Refining a nanobody against Protein rrf2

The target is Protein rrf2, from Thermodesulfobacteriota: MKLSTRSRYGVRLILDLALHGHEGPVRLGVVAQRQGIGIKYLEQIIIPLKKANYVASVRGPKGGHMLTRPSEEITVGEIVKLMEGGLRLTRCINYPGECQRSDQCVTRILWKEATEAIHERLDSITFKELMNRSSSWDTPKACGLESEKP

The starting binder is a nanobody, numbered sequentially along its chain: QVQLVESGGGLVQAGGSLRLSCAASESLSNINLMGWFRQAPGPEREFVATIIIDNGKTYYRNSVKGRFTISRDNAKNTVYLQMNNMKPEDTAVYYCAAVRNPSYGDYDNFYYWGQGTQVTVSS

Predicted complex (target, then binder):
């Protein structure tokens, strides 16, 4: 299992808004510059976040984007789930009809339980907690391969 | 678009209480969420409280939890912020905010803002 660039950048977008949104709405161009993410890719990433009401826009010359709720009420897991369409270790967890043996496969139950454990762990981490961890580091910079072009 | 009219601001002594009201120009059934932000002198605008209209779920900034309560009256298309045990750091311009349910087929979510009401807490 590998988290997509959508999920990793979706989490970083929410985190950036949480860190900087208290000064007013945040423009995507500013997030793009801070995070080292292409602006056109951020424009795609923000769409599902707006549809799910995690982010709303502010019109006008001082406009931009803001969170719709405080960072302590948003979990990493809910953002990852939104961006991935659900986490899974194997394909047959989310699509049981695609495997002829999925109803009778004991190892499918194992992978489902492991998937749920991963999701529970991510759901236990709020963006407020993530902000607190970020501020305690000396120099948190962009992660390794996250600057790849989409 | 949605018009929001705040009332109830003013001067209050530390430890006192104040209730803000925000009347919406349309039915709350057309509104996804309403809430309050505040801005002290300087560029900082900070979240205070929101209520999701559909299910009544509320969210609060940690520094106001237990002191402030957001509520709604659907019949009056109004959201309230009851502010108890007020402190000097609560001094700010308070803005009512709303996000409408999108138009049919539209997923753009925009904040609509009131003009703001001054709240001043004296020591």
């Amino acid at each position: 299992m590998k988290l997509s660039t959508r999920s990793r950048y979706g989490v970083r977008l929410i985190l950036d808004l949480a860190l900087h949104g208290h000064e007013g709405p945040v423009r995507l161009g500013v997030v793009a510059q801070r995070q080292g993410i292409g602006i056109k890719y951020l424009e795609q990433i923000i769409i599902p976040l707006k549809k799910a009401n995690y982010v709303a826009s502010v019109r006008g010359p001082k406009g931009g984007h803001m969170l719709t709720r405080p960072s302590e009420e948003i979990t990493v897991g809910e953002i990852v789930k939104l961006m991935e369409g659900g986490l899974r270790l194997t394909r047959c967890i989310n699509y049981p009809g695609e495997c002829q043996r999925s109803d009778q496969c004991v190892t499918r139950i194992l992978w489902k339980e492991a998937t749920e454990a991963i999701h529970e762990r991510l759901d236990s981490i709020t963006f407020k907690e993530l902000m607190n961890r970020s501020s305690s580091w000396d120099t948190p910079k962009a992660c390794g391969l996250e600057s790849e072009k989409p | 678009q949605v018009q929001l009219v705040e009332s109830g601001g003013g001067l209050v002594q530390a430890g006192g209480s104040l209730r803000l009201s925000c009347a919406a120009s349309e039915s709350l059934s057309n509104i996804n969420l309403m809430g309050w932000f505040r801005q002290a002198p300087g560029p900082e605008r900070e979240f205070v409280a929101t209520i999701i209209i559909d299910n009544g779920k509320t969210y609060y900034r940690n520094s106001v939890k237990g002191r402030f309560t957001i509520s709604r009256d659907n019949a009056k298309n109004t959201v309230y912020l009851q502010m108890n045990n007020m402190k000097p750091e609560d001094t700010a311009v308070y803005y009512c905010a709303a996000v409408r349910n999108p138009s049919y087929g539209d997923y753009d979510n925009f904040y609509y803002w009131g003009q703001g009401t001054q709240v001043t807490v004296s020591s």

All structures and outcomes here are computed predictions, untested by experiment.

The binder's Y111, in CDR3, rests against target A56 and V58, pairs backbones with S57 and hydrogen-bonds to the backbone of L67. Were the binder to carry Y111N, how would it fare against the baseline, the best design so far? Likely worse. The candidate cannot be placed reliably on the target, perhaps because asparagine is too short and polar to cover the nonpolar patch under the ring.

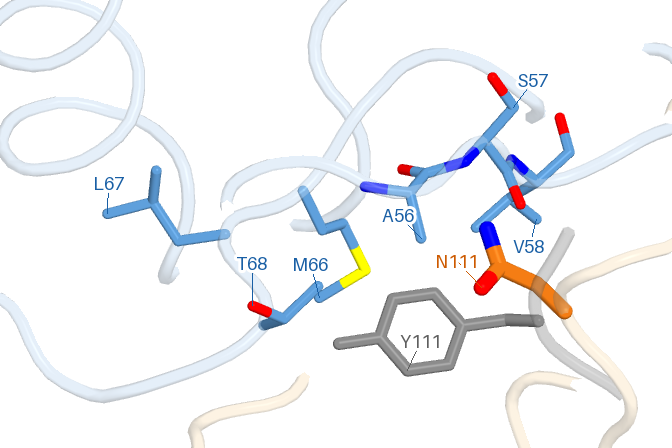
Y111N overlaid on the baseline's pose near target A56, S57, V58 and L67, with the old side chain gray, the new one orange and target residues blue. Throughout, dashed lines are the polar contacts of just the one model drawn; the text counts only contacts that most of the models share.

Binder L33 in CDR1 touches target T68, Y59 in CDR2 lies against target R69, P70 and E73, and Y107 in CDR3 meets target K51. Do L33D, Y59H and Y107F together weaken predicted binding? Yes, they do. The new contacts are uncertain. Putting a charge where leucine sat could be costly, but the effects of these changes cannot be separated.

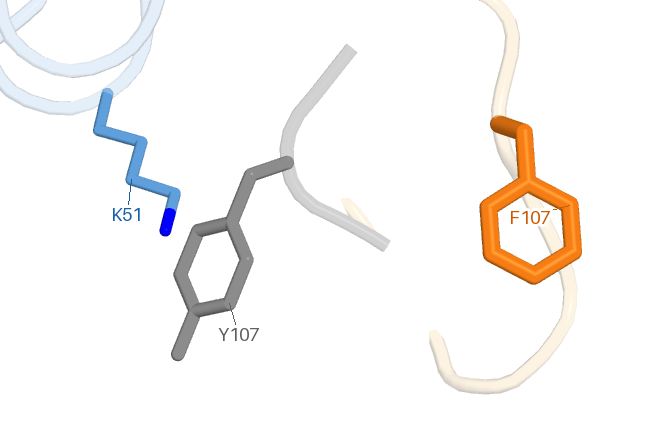
Y107F beside target K51, overlaid on the baseline's pose.

In CDR3, F110 lies against target S57 and R59, while its neighbor Y111 covers target A56 and V58. Hypothetically, would F110E with Y111L make this binder worse or better? Worse, by prediction. No dependable pose emerges. Although glutamate might seem a natural partner for the target's R59, any attraction apparently fails to make up for removing both aromatic rings.

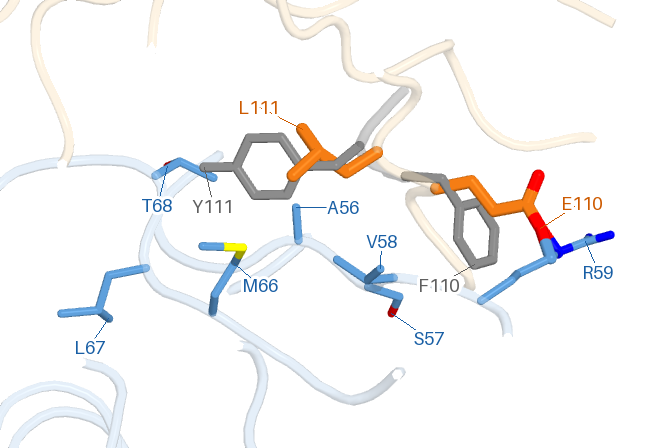
F110E and Y111L with target A56, S57, V58, R59 and M66.

The binder's N101, also in CDR3, has no lasting contact with the target. How would N101S change the interaction? It is predicted to strengthen it, and this candidate becomes the baseline. Serine makes no lasting contact either, so the contacts at this position do not explain the gain. An effect on the loop's shape is one possibility.

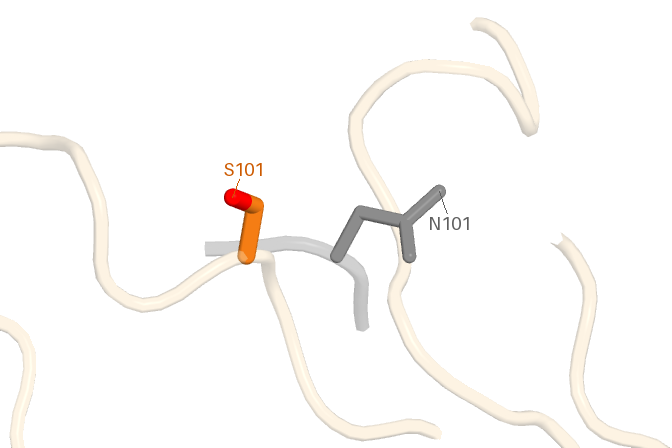
N101S, with no target residue near enough to draw.

In this baseline, N32 in CDR1 hydrogen-bonds to target N53. In CDR3, D108 no longer holds its initial salt bridge to target K50, while N109 touches K50, hydrogen-bonds to its backbone and pairs backbones with target S57. Were the binder to carry N32D, D108N and N109E, how would it fare? Likely far worse, and its placement is unresolved. Acidic side chains cannot normally donate hydrogen bonds as asparagine does, which may matter at 32 and 109, though no single change can be blamed.

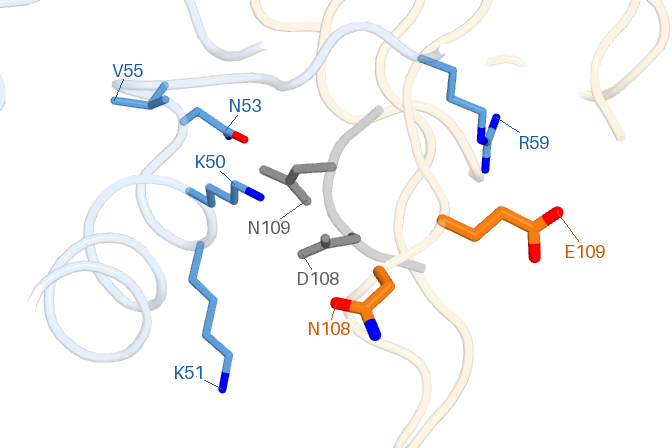
N109E and D108N overlaid on the baseline's pose near target K50, K51, N53 and V55.

Binder L33 now touches target N53 and T68. Binder N109 holds the target's K50 backbone, Y111 covers target A56 and M66, and both pair with target S57. Do L33N, N109D and Y111A weaken modelled binding? Yes, greatly. There is no trustworthy pose to inspect, but the combination strips away nonpolar surface and a hydrogen-bond donor, a plausible cause of the loss.

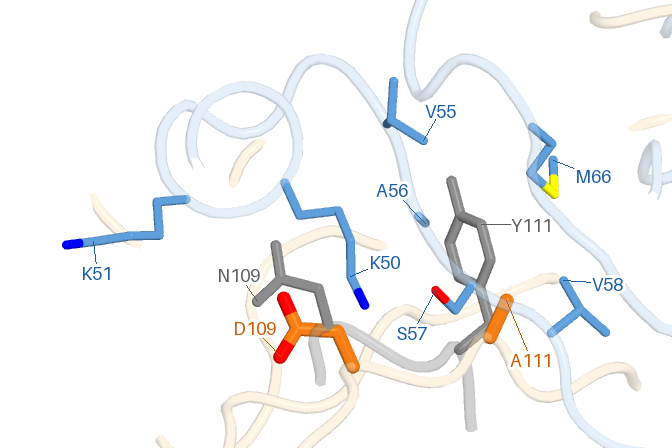
Y111A and N109D with target K50, V55, A56, S57 and M66.

V99, near the start of the binder's CDR3, only grazes target A56. Would V99I make the binder worse or better? Far worse, in the prediction. Isoleucine actually makes fuller contact with A56, so the contacts alone do not account for this. Its extra methyl group may crowd the base of the loop, a reminder that more contact need not mean a better fit.

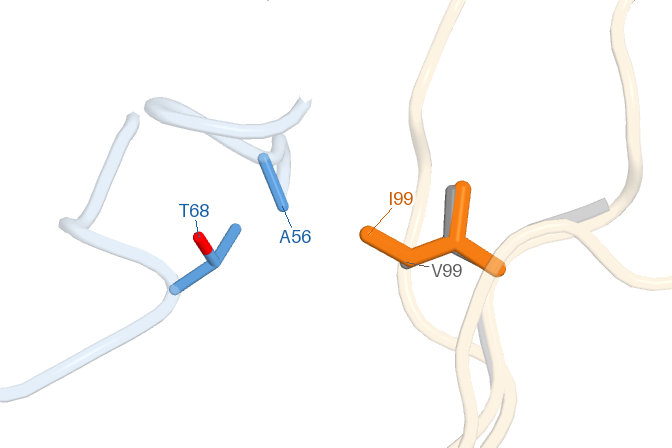
V99I beside target A56 and T68.

Binder Y59 hydrogen-bonds to target R69 and leans on both R69 and E73, while binder F110 lies along target S57, V58 and R59. How would Y59W with F110E change the interaction? It is expected to weaken it sharply. Where this candidate sits is unclear. Tryptophan is bulkier than tyrosine and lacks its hydroxyl, and glutamate gives up a flat packing surface, so either or both could be responsible.

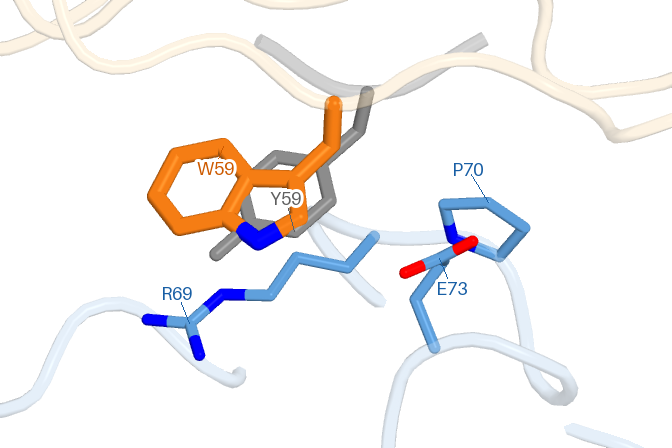
Y59W with target R69, P70 and E73.

Binder N32 hydrogen-bonds to target N53, and binder Y111 covers target A56 and M66 while pairing with S57. With N32T and Y111I, how would the binder compare with the baseline? Likely worse.

T32 only brushes target N53. I111 keeps the backbone bond to target S57 and touches V58 and M66, but leaves A56. Elsewhere, hydrogen bonds appear from binder T50 to the target's T68 backbone, and from the backbones of binder Y60 and N62 to target E73 and E72, respectively. These gains seem insufficient to offset losing the amide and the ring.

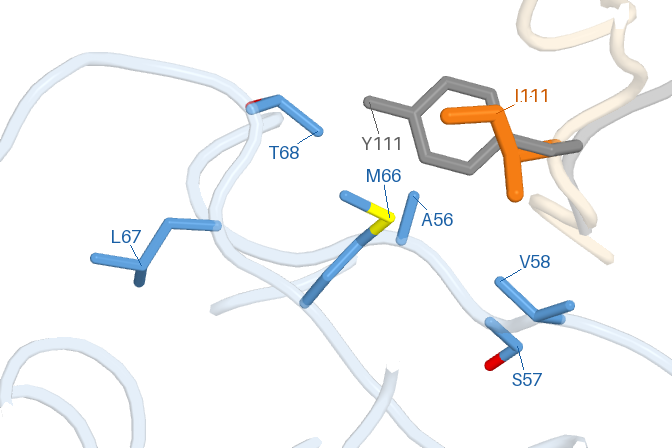
Y111I with target A56, S57, V58 and M66.

Binder N109 and Y111 both pair with the target's S57 backbone, their side chains reaching target K50 and the A56 and M66 patch, respectively. Do N109R and Y111V weaken predicted binding? Yes, by a wide margin, and no reliable arrangement is found. A long, positive arginine may sit poorly near target K50 and K51, while valine probably covers too little of the nonpolar patch.

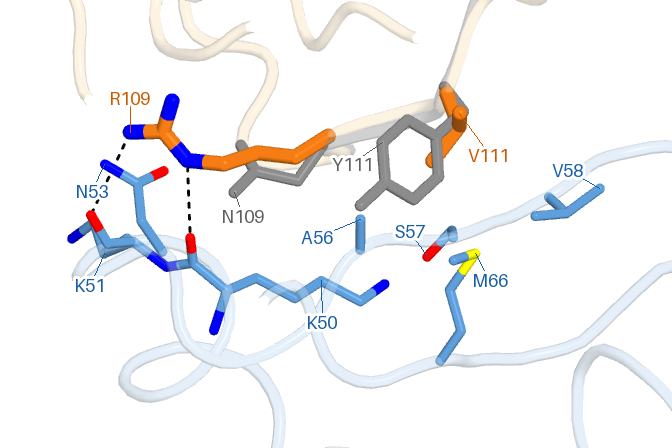
N109R and Y111V with target K50, K51, A56, S57 and M66.

P102 in CDR3 has no consistent partner on the target, while F110 rests along target S57, V58 and R59. Hypothetically, would P102L with F110Y make the binder worse or better? Better, as computed, and both changes join N101S in the baseline.

L102 reaches target K51, whose long side chain offers a hydrocarbon surface despite its charged tip. Y110 keeps the same partners as phenylalanine. Adding a contact while preserving the ring could explain the gain, although this candidate does not show how much each change contributes.

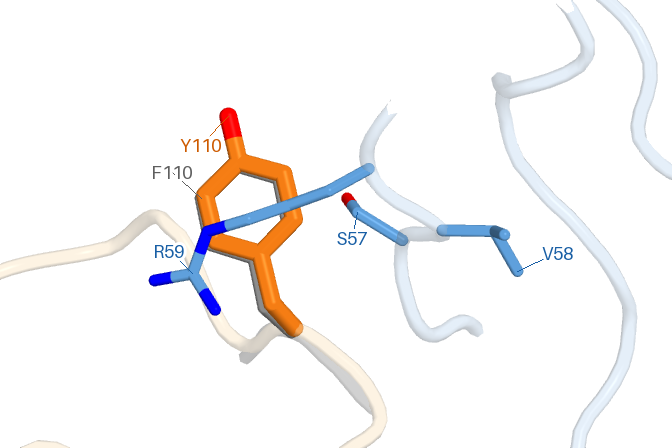
F110Y along target S57, V58 and R59.

Binder N109 now hydrogen-bonds to the backbones of target K50 and V55, touches K50 and A56, and pairs with S57. Binder Y110 spans target S57 to R59. Were the binder to carry N109Y and Y110F, how would it fare? Likely worse than the baseline.

Y109 keeps the S57 pairing and lies against target K50 and K51, but the bonds to the K50 and V55 backbones are gone. F110 loses target V58, binder N32 stops resting on target N53, and binder Y111 gains target T68. The missing amide is a reasonable suspect, though the return to phenylalanine may also undo some of the previous gain.

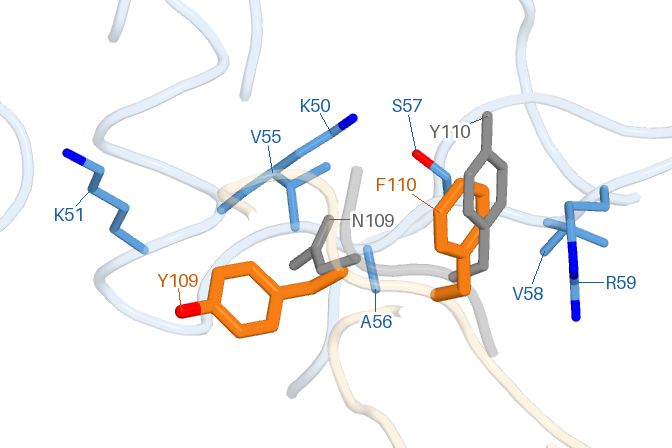
N109Y and Y110F with target K50, K51, V55, S57 and R59.

In CDR2, I52 makes only glancing contact with target R69, whereas Y59 hydrogen-bonds to it and sits against both R69 and E73. How would I52Y with Y59W change the interaction? It would likely weaken it severely. The pose is too uncertain to read, but larger rings may crowd the target loop around R69. Both candidates containing Y59W fare far worse, which casts suspicion on it without isolating it.

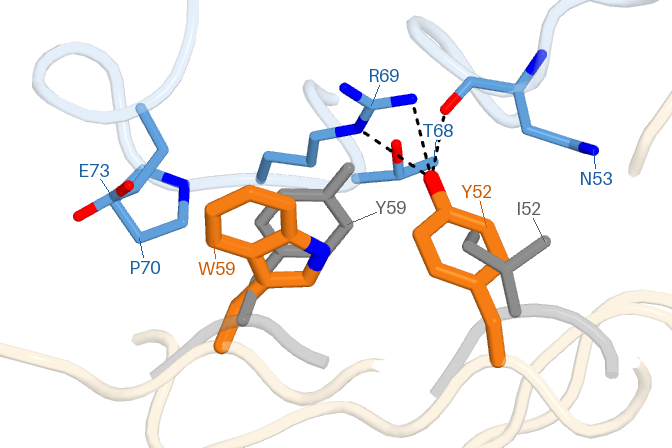
Y59W and I52Y near target T68, R69, P70 and E73.

Binder K57 in CDR2, and Y104 and D106 in CDR3, make no persistent contact with the target. Do K57D, Y104R and D106S weaken predicted binding? No, they are computed to strengthen it, and all enter the baseline. The new residues make no persistent contact either, so direct contacts offer no explanation. Net charge is unchanged, but its distribution or the loops' preferred shapes may matter.

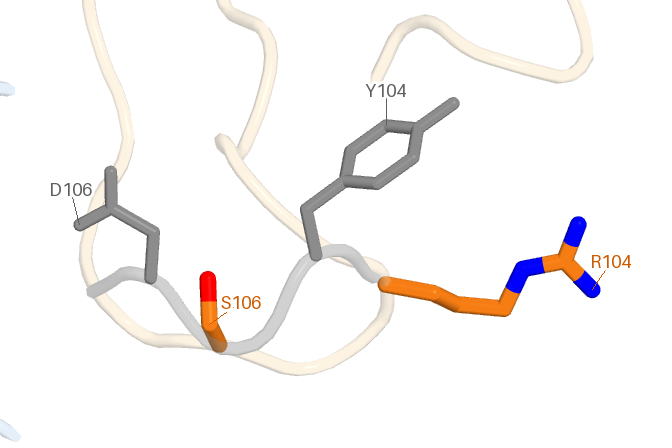
D106S and Y104R, with the old binder overlaid on the new pose and no target residue near enough to draw.

Binder N109 still nestles against target K50 and A56, bonds to the K50 and V55 backbones, and pairs with S57. Would N109S alone make the binder worse or better? Worse, according to the prediction. Serine retains only the backbone pairing with target S57. Because this change stands alone, it points to the asparagine side chain itself, whose length and amide appear well matched to the target's exposed backbone.

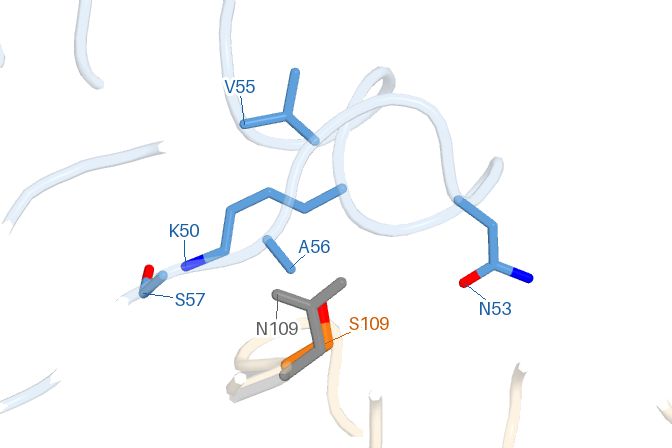
N109S with target K50, N53, V55, A56 and S57.

The best design overall carries K57D, N101S, P102L, Y104R, D106S and F110Y. It is predicted to bind far better than the starting nanobody, and its interface is modelled with confidence.

Its sequence is: QVQLVESGGGLVQAGGSLRLSCAASESLSNINLMGWFRQAPGPEREFVATIIIDNGDTYYRNSVKGRFTISRDNAKNTVYLQMNNMKPEDTAVYYCAAVRSLSRGSYDNYYYWGQGTQVTVSS

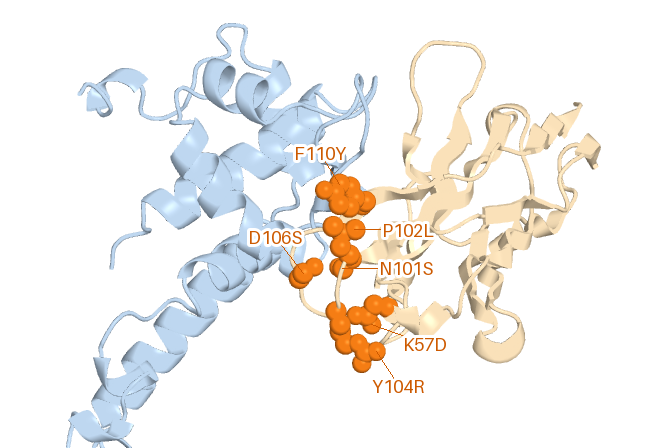
The whole final complex, with the target pale blue, the binder pale orange and side chains that differ from the start as orange spheres.

The predictions favor a binder whose CDR3 pairs backbones with the target strand at S57, through positions 109 and 111. They prefer asparagine at 109, to bond with the target's K50 and V55 backbones, and an aromatic ring at 110, tyrosine in the best design, against target S57 and R59. At 111 they prefer tyrosine, which covers target A56, V58 and M66 and reaches the L67 backbone.

Around this core, the favored design keeps the N32 amide on target N53, nonpolar L33 on target T68, V99 on target A56, and Y59 on target R69 and E73. Binder Y107 lies against the target helix at I47, K50 and K51. The framework contributes too, with F37 and W113 on target M66, F47 along target L67 to P70, and a salt bridge from K65 to target E73, though these framework positions are never varied.

The predictions discourage isoleucine at binder position 99, replacing N109 and shrinking Y111. On the less direct evidence of combined changes, they also discourage glutamate at 110, polar residues at 33, replacing N32 and larger rings at 52 and 59. They favor preserving the chemistry of the core while varying loop positions that have no steady hold on the target.